How can a small helical protein hold on to a surface made largely of loops, where greasy side chains lie among charged groups and exposed backbone? Covering the greasy parts releases water, but any polar group buried with them needs a new partner. That was the problem posed by this site on NADPH-dependent 7-cyano-7-deazaguanine reductase from Azoarcus sp.

Target sequence: MNDTQNPLHGAEASPLGKPVAYRDTYAPELLFPIARQLKRDEIGVRADALPFCGEDLWNAYELSWLNPRGKPVVALAEFRVPADTPRLVESKSLKLYLNSFNQSRFDDAAAVRMAIARDLSAAAGGAVGVAVWPLGGQAERRFAAPEGVCIDDLDVAIDTYQPDPTLLSAGDEVVSETLYSHLLKTNCLVTGQPDWGMVAVRYTGPRIDRAGLLRYIVSFREHNEFHEQCVERVFCDITARCRPQRLAVWARYTRRGGLDINPFRASDRDQRADEAMEIRQ

Starting 64-residue minibinder: MTEEEVVVVLGEYLLEIKPYLTEDLLWFVIREIVKRLPVDIEDVTEEQLIETAEKFMKKSGVIE

Structure prediction before any mutation:
């Protein structure tokens, strides 16, 4: 039994030796970019011919800074990282970067928005959309039931907890529908901790076998992967096995550290994810 | 080299470049570099180890 995901199974000592200090003054150097291609190679995605478009939508719930008089401001923020950027930003580094605003003075929310847009765009290698909404104004968030049909009540047997695209199949009849499941769980590739989410599949094509789709979604349960990569893998596996004419896949992950991520991948640029908050966000 | 020697050498290299890496992220990067070594750990030289690390960090966009 060869563990190719952890080649250092005999090492016991931490490479740090000391705890890393919390930074609360503005520090864009805390951002850690990861090349998307490092993991896209594992699913056969070519950098010069992406089979999808889309974006990774981050919601930030714990953004704060000091106004010029030293008074704290708190805000919500959104970050939209296009799927075609060469790099993603690792989520823990994003949290540490945002914490660096906490004791830093900025003139206003626009200055903060511009700093984050510059810094995230540099890290990602492409233009990142940023919105910032100080609390006490008109910030509204809406919860809604997911679009489509939930497949979680299907009575299926589970035989594997490692991703298995052979579980996917489709019939002959072309339909348009949205299917969703709350049973997506993976482990964080960096920390090993569980990542919980809702995943949605909107498609036009041969009718996807719903029991197979549910078994496929559950098969991720012991798999370690980035949030962004998980949605890309689902997109590519459905494309290969079910051959839809149109496909959109998105997930909404449970918030951790005051951040949630909502990856979206689609076959056509006119497609959009349902962005209503999922009940567990 | 031994696994422990590899971890120490890579850890020191990475923290020189990015002194604020979290422990989890540091372990993740070390594991990704080790997967890409041209030879088994027992046979790797420190020079090969650092060359592999530099190549990885450039490809990931962390340096240059």
């Amino acid at each position: 039994m060869n563990d190719t995901q952890n080649p250092l199974h005999g090492a016991e000592a931490s490479p740090l030796g000391k705890p890393v200090a919390y930074r609360d003054t503005y520090a864009p150097e805390l951002l850690f970019p990861i090349a998307r291609q490092l993991k896209r190679d594992e699913i056969g995605v070519r950098a010069d011919a992406l089979p999808f478009c889309g974006e990774d939508l981050w919601n930030a719930y714990e953004l704060s800074w000091l106004n010029p008089r030293g008074k704290p401001v708190v805000a919500l923020a959104e970050f939209r990282v296009p799927a075609d950027t060469p790099r993603l930003v690792e989520s823990k580094s994003l949290k540490l970067y945002l914490n660096s605003f906490n004791q830093s003075r900025f003139d206003d929310a626009a200055a903060v928005r511009m700093a984050i847009a510059r810094d995230l765009s540099a890290a990602a290698g492409g233009a990142v959309g940023v919105a910032v909404w100080p609390l006490g104004g008109q910030a509204e968030r809406r919860f809604a039931a997911p679009e489509g049909v939930c497949i979680d009540d299907l009575d299926v047997a589970i035989d594997t907890y490692q991703p298995d695209p052979t579980l996917l199949s489709a019939g002959d009849e072309v339909v348009s529908e949205t299917l969703y499941s709350h049973l997506l769980k993976t482990n964080c590739l960096v920390t090993g901790q569980p990542d919980w989410g809702m995943v949605a599949v909107r498609y036009t094509g041969p009718r996807i076998d719903r029991a197979g789709l549910l078994r496929y979604i559950v098969s991720f349960r012991e798999h370690n992967e980035f949030h962004e990569q998980c949605v890309e893998r689902v997109f590519c596996d459905i494309t290969a096995r079910c051959r839809p004419q149109r496909l959109a896949v998105w997930a909404r992950y449970t918030r951790r550290g005051g951040l949630d991520i909502n990856p979206f991948r689609a076959s056509d640029r006119d497609q959009r994810a349902d962005e209503a908050m999922e009940i567990r966000q | 080299m031994t696994e422990e020697e590899v971890v120490v050498v890579l850890g020191e290299y990475l923290l020189e470049i990015k002194p604020y890496l979290t422990e989890d992220l540091l372990w993740f990067v070390i594991r990704e570099i080790v997967k890409r070594l041209p030879v088994d750990i027992e046979d790797v030289t420190e020079e090969q180890l650092i060359e592999t690390a530099e190549k990885f960090m450039k490809k990931s966009g962390v340096i240059e």

All structures and binding outcomes here were computed, and none was measured.

## Variant 1: D24Y and E32N

With D24Y and E32N in the binder's second helix, the modelled interaction got weaker. D24 had rested against target V190 and T191, whereas the bulkier tyrosine kept only T191. E32 had formed a salt bridge with target K39, whereas the neutral asparagine merely grazed target L38. Either loss could have mattered, and the starting design was kept.

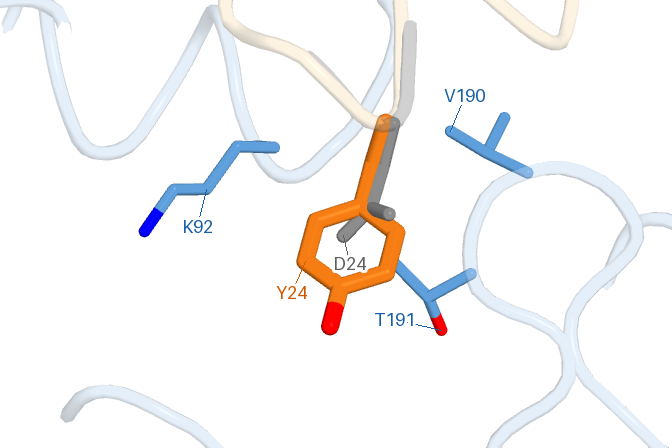
D24Y beside target K92, V190 and T191, with the old side chain gray, the new one orange and target residues blue. The close-ups each come from a single predicted structure, whose polar contacts are dashed; the description keeps to bonds found in a majority of the models.

## Variant 2: E3D and E32K

Pairing E3D in the first helix with E32K gave a design predicted to bind worse than the start. The shorter aspartate shifted its hydrogen bonds from the backbone of target G10 and A11 to that of H9 and G10. Reversing the charge at binder position 32 removed the salt bridge to target K39 and left no lasting contact. The two effects could not be separated, and both mutations were dropped.

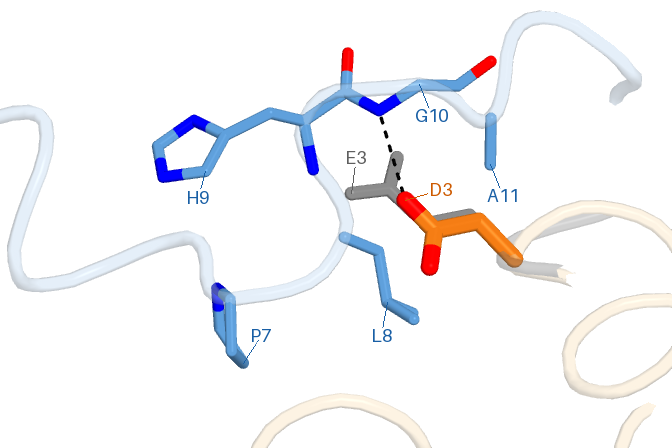
E3D alongside the target loop from P7 to A11.

## Variant 3: V8Q and K59W

V8Q in the first helix and K59W in the third made the modelled interaction stronger, giving a new best design so far. Binder position 8 had no stable contact before or after. K59 had only brushed target A35 and D41, but tryptophan lay against A35, Q37 and L38. Burying its broad ring was the likelier source of the gain, though it was not tested alone. Binder E32 lost its salt bridge to target K39, so improvement was possible without that pairing.

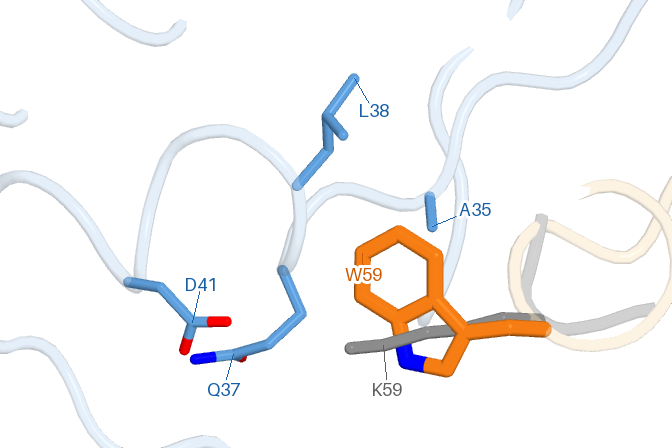
K59W with target A35, Q37, L38 and D41.

## Variant 4: L21I and L49A

Adding L21I, in the loop before the second helix, and L49A, in the third helix, produced what was expected to be a stronger binder. Isoleucine touched target F32 as leucine had, and binder position 49 had no lasting contact in either form. Elsewhere, binder V7, Y20 and E23 gained packing against target L8, V20 and S14, respectively, while binder W27 and I30 lost some. The binder may have settled differently, but the local contacts did not explain the gain. Both mutations were carried forward.

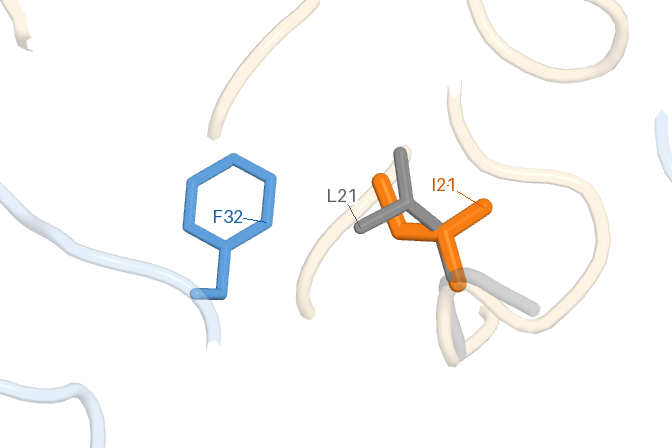
L21I next to target F32.

## Variant 5: D24T

On its own, D24T was predicted to bind worse than the best design so far. Threonine still met target V190 and T191, although binder E3, E23 and W27 each lost a contact with the target's N-terminal loop. Threonine branches close to the backbone, which suits helices poorly and may have disturbed this one. Aspartate stayed.

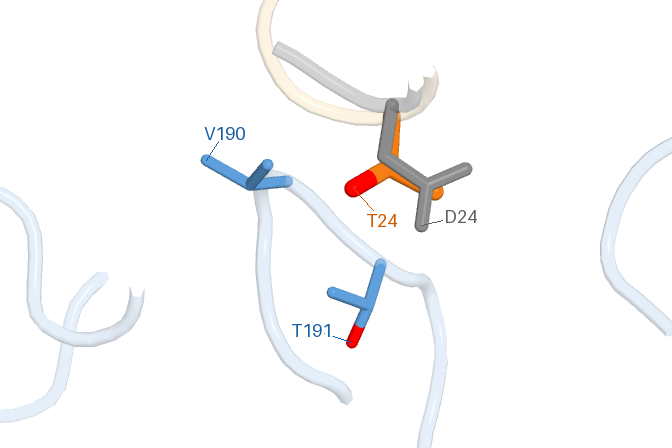
D24T with target V190 and T191.

## Variant 6: W27Y and F28Y

The modelled interaction weakened when the second helix received W27Y and F28Y. W27 had spread across target L8 and E12 through P15, while the smaller tyrosine only skimmed S14. At binder position 28, tyrosine kept target L189, V190 and F226 but lost L38. Binder E3 also lost hydrogen bonds to the target backbone. This pair alone could not show which mutation was costly, and neither was kept.

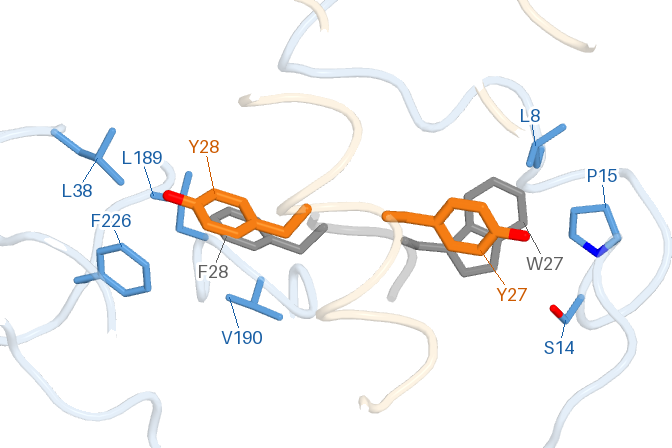
W27Y and F28Y among target L8, S14, P15, L38, L189, V190 and F226.

## Variant 7: D24N and K35L

D24N and K35L, near opposite ends of the second helix, left predicted binding about the same and were not adopted. Asparagine preserved the contacts with target V190 and T191, and leucine touched target P7 as lysine had. Unless the mutations offset each other, binder position 24 depended more on aspartate's shape, which asparagine shares, than on its charge.

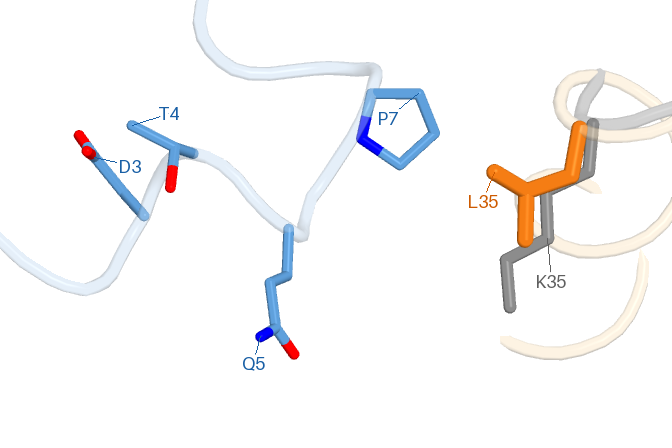
K35L near target D3, T4, Q5 and P7.

## Variant 8: F28Y

Tried alone, F28Y was expected to give a weaker binder and was discarded. The ring again kept target L189, V190 and F226 and lost L38. Tyrosine differs from phenylalanine only by a hydroxyl, which was probably costly to place among these nonpolar side chains. This mutation could therefore account for at least part of the decline in variant 6.

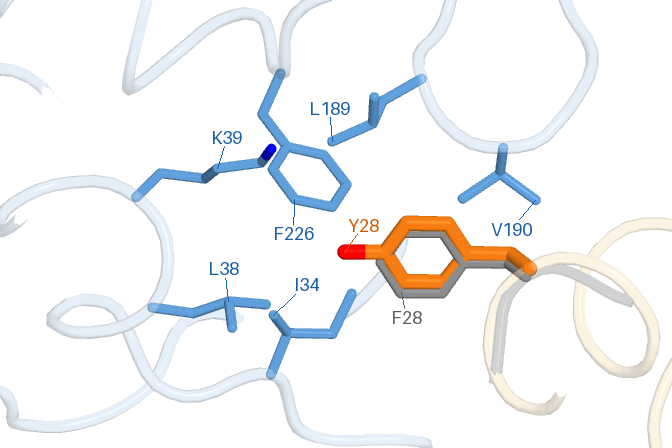
F28Y with target I34, L38, K39, L189, V190 and F226.

## Variant 9: K18R and L25A

The variant carrying K18R in the loop and L25A in the second helix was predicted to bind worse. K18 had hydrogen-bonded to the backbone of target E29 and L31, and arginine held only L31. L25 had spanned target F32, E90 and V190, while alanine's methyl group reached only F32. A new salt bridge between binder D24 and target K92 apparently did not make up for these losses, and both mutations were set aside.

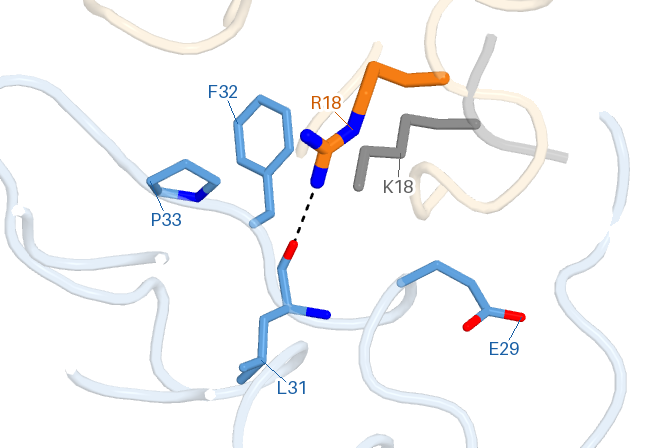
K18R beside target E29, L31, F32 and P33.

## Variant 10: S60N

S60N, at the end of the third helix, strengthened the modelled interaction and joined the best design so far. Serine had made only glancing contact with target P33, I34, A35 and R87. Asparagine nestled against I34 and hydrogen-bonded to the backbone of A35, suggesting that its extra reach gave an exposed peptide group a partner. Binder K18 and M57 also gained contact with target F32, and binder F56 met target L38 as binder F28 left it.

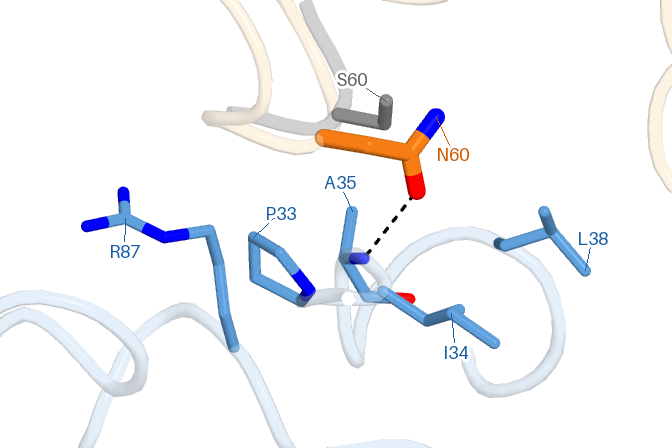
S60N with target P33, I34, A35, L38 and R87.

## Variant 11: E3G and Y20L

Predicted binding was essentially unchanged by E3G in the first helix and Y20L in the loop. Glycine gave up the glutamate's hydrogen bonds to the backbone of target H9, G10 and A11, while leucine covered target V20, R23 and L30 as tyrosine had. Those hydrogen bonds may have been worth little in competition with water, though a compensating gain from leucine was possible. Neither mutation was retained.

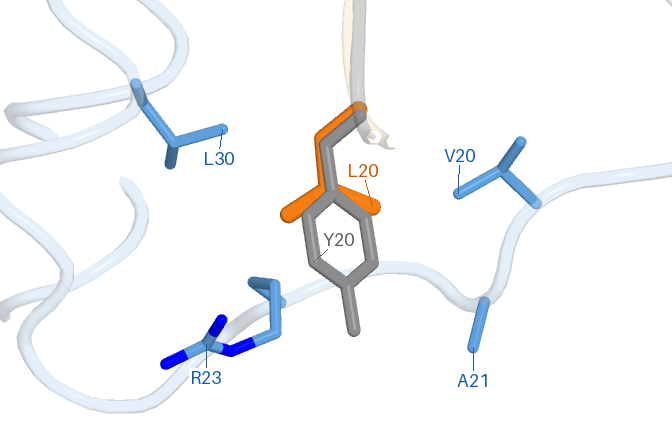
Y20L among target V20, A21, R23 and L30.

## Variant 12: Y20N and W27I

With Y20N and W27I, the binder was predicted to do about as well as the best design so far, which stayed in place. Asparagine kept target L30 but lost V20 and R23. Isoleucine held none of the tryptophan's contacts with the target's N-terminal loop, and binder E3 loosened there too. The contacts did not explain this tolerance, which hinted that a broad footprint need not contribute much.

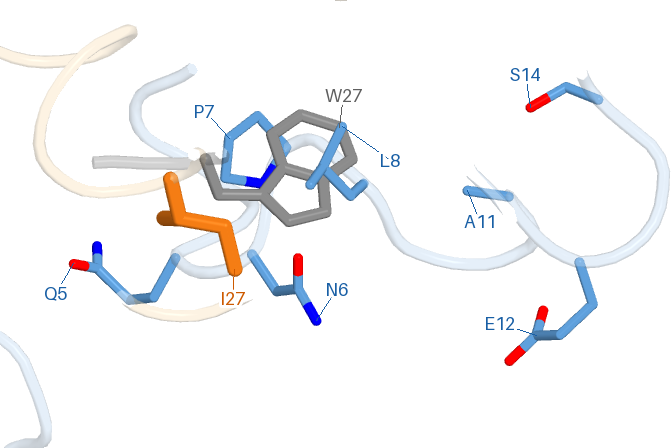
W27I with target Q5 through L8, A11, E12 and S14.

## Variant 13: F28L and I30N

Together, F28L and I30N in the second helix made the modelled interaction far weaker, and they were rejected. Leucine retained target L189 but lost V190 and F226, so it probably filled that hydrophobic patch less well than the ring. I30 had only grazed target L8 and P15, and asparagine made no lasting contact. A polar residue there might also have unsettled the binder's own fold, so the loss could not be assigned to F28L alone.

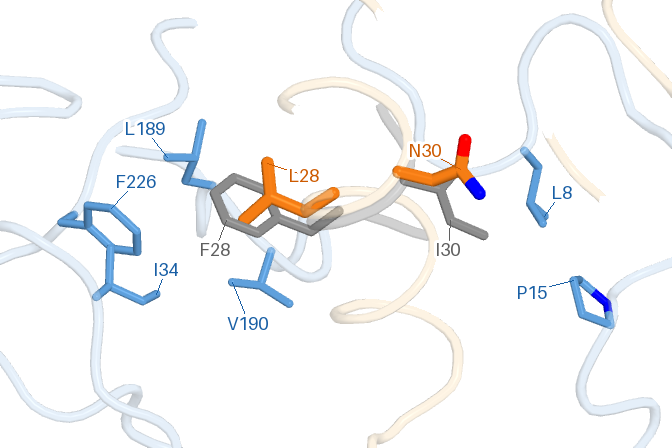
F28L and I30N with target L8, P15, I34, L189, V190 and F226.

## Variant 14: R31K and N60D

R31K in the second helix and N60D in the third were expected to yield a much weaker binder. R31 had lain against target N6 and P7, whereas lysine scarcely reached N6. Aspartate kept the contact with target I34 and a hydrogen bond to the A35 backbone, but it put a charge where a neutral amide had been, possibly at a high cost in shedding water. Binder E23 also lost its hold on target S14. The cause remained unresolved, and neither mutation was kept.

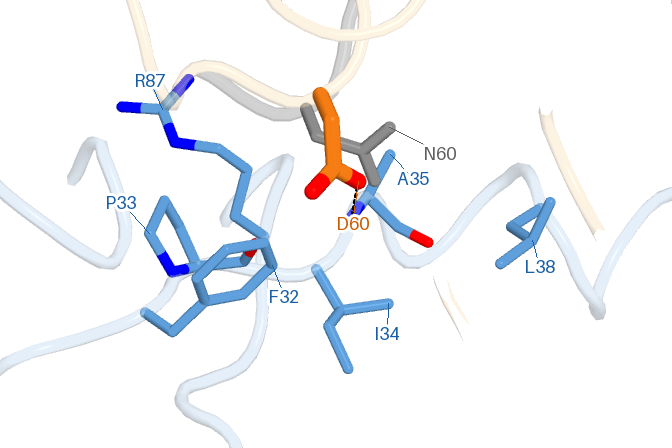
N60D beside target F32 through A35, L38 and R87.

## Variant 15: G61D

G61D, in the loop after the third helix, was predicted to bind worse and was dropped. Glycine had lightly touched target P33 and R87, while aspartate pressed against R87 and formed a salt bridge with it. The added contact did not explain the decline. Glycine can adopt backbone angles that strain other residues, and the end of this helix may have needed that freedom.

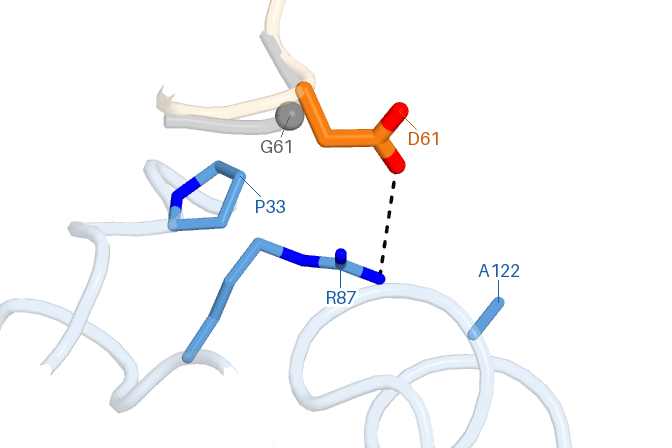
G61D with target P33, R87 and A122.

## What the predictions favored

The best design overall was variant 10, which carried V8Q, L21I, L49A, K59W and S60N. It was predicted to bind far better than the start, and its interface was modelled with confidence.

Final sequence: MTEEEVVQVLGEYLLEIKPYITEDLLWFVIREIVKRLPVDIEDVTEEQAIETAEKFMKWNGVIE

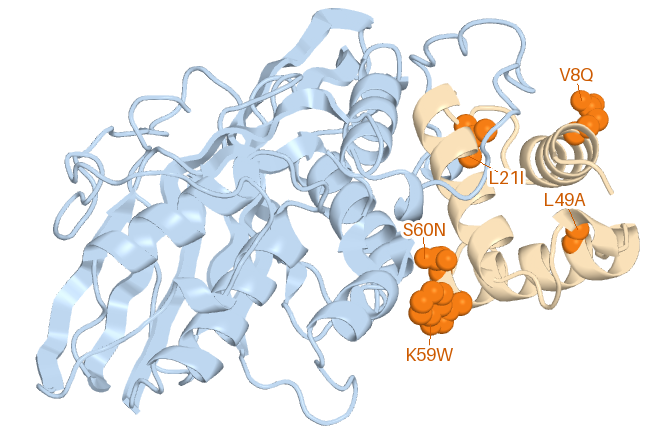
The final complex, with the target pale blue, the binder pale orange and side chains that differ from the start as orange spheres.

The predictions favored a nonpolar center, with binder F28 against target L189, V190 and F226, and binder I21, L25 and V29 around target F32. Beside it, they favored a neutral amide at binder position 60 to meet the backbone of target A35, the only gain traced to a single mutation. Paired mutations gave less direct support for a large aromatic at binder position 59, lysine at 18 and arginine at 31. Binder position 24 did best with aspartate or a similar shape, while 3, 20 and 27 tolerated substantial change in some pairings.

The changes to avoid in the binder were a ring hydroxyl at 28, threonine at 24 and aspartate in place of G61. With less certainty, the predictions also argued against smaller side chains at 25 or 28, a polar one at 30 and a negative charge at 60. Overall, they favored close nonpolar fit and well-placed hydrogen bonds to the target backbone over added salt bridges.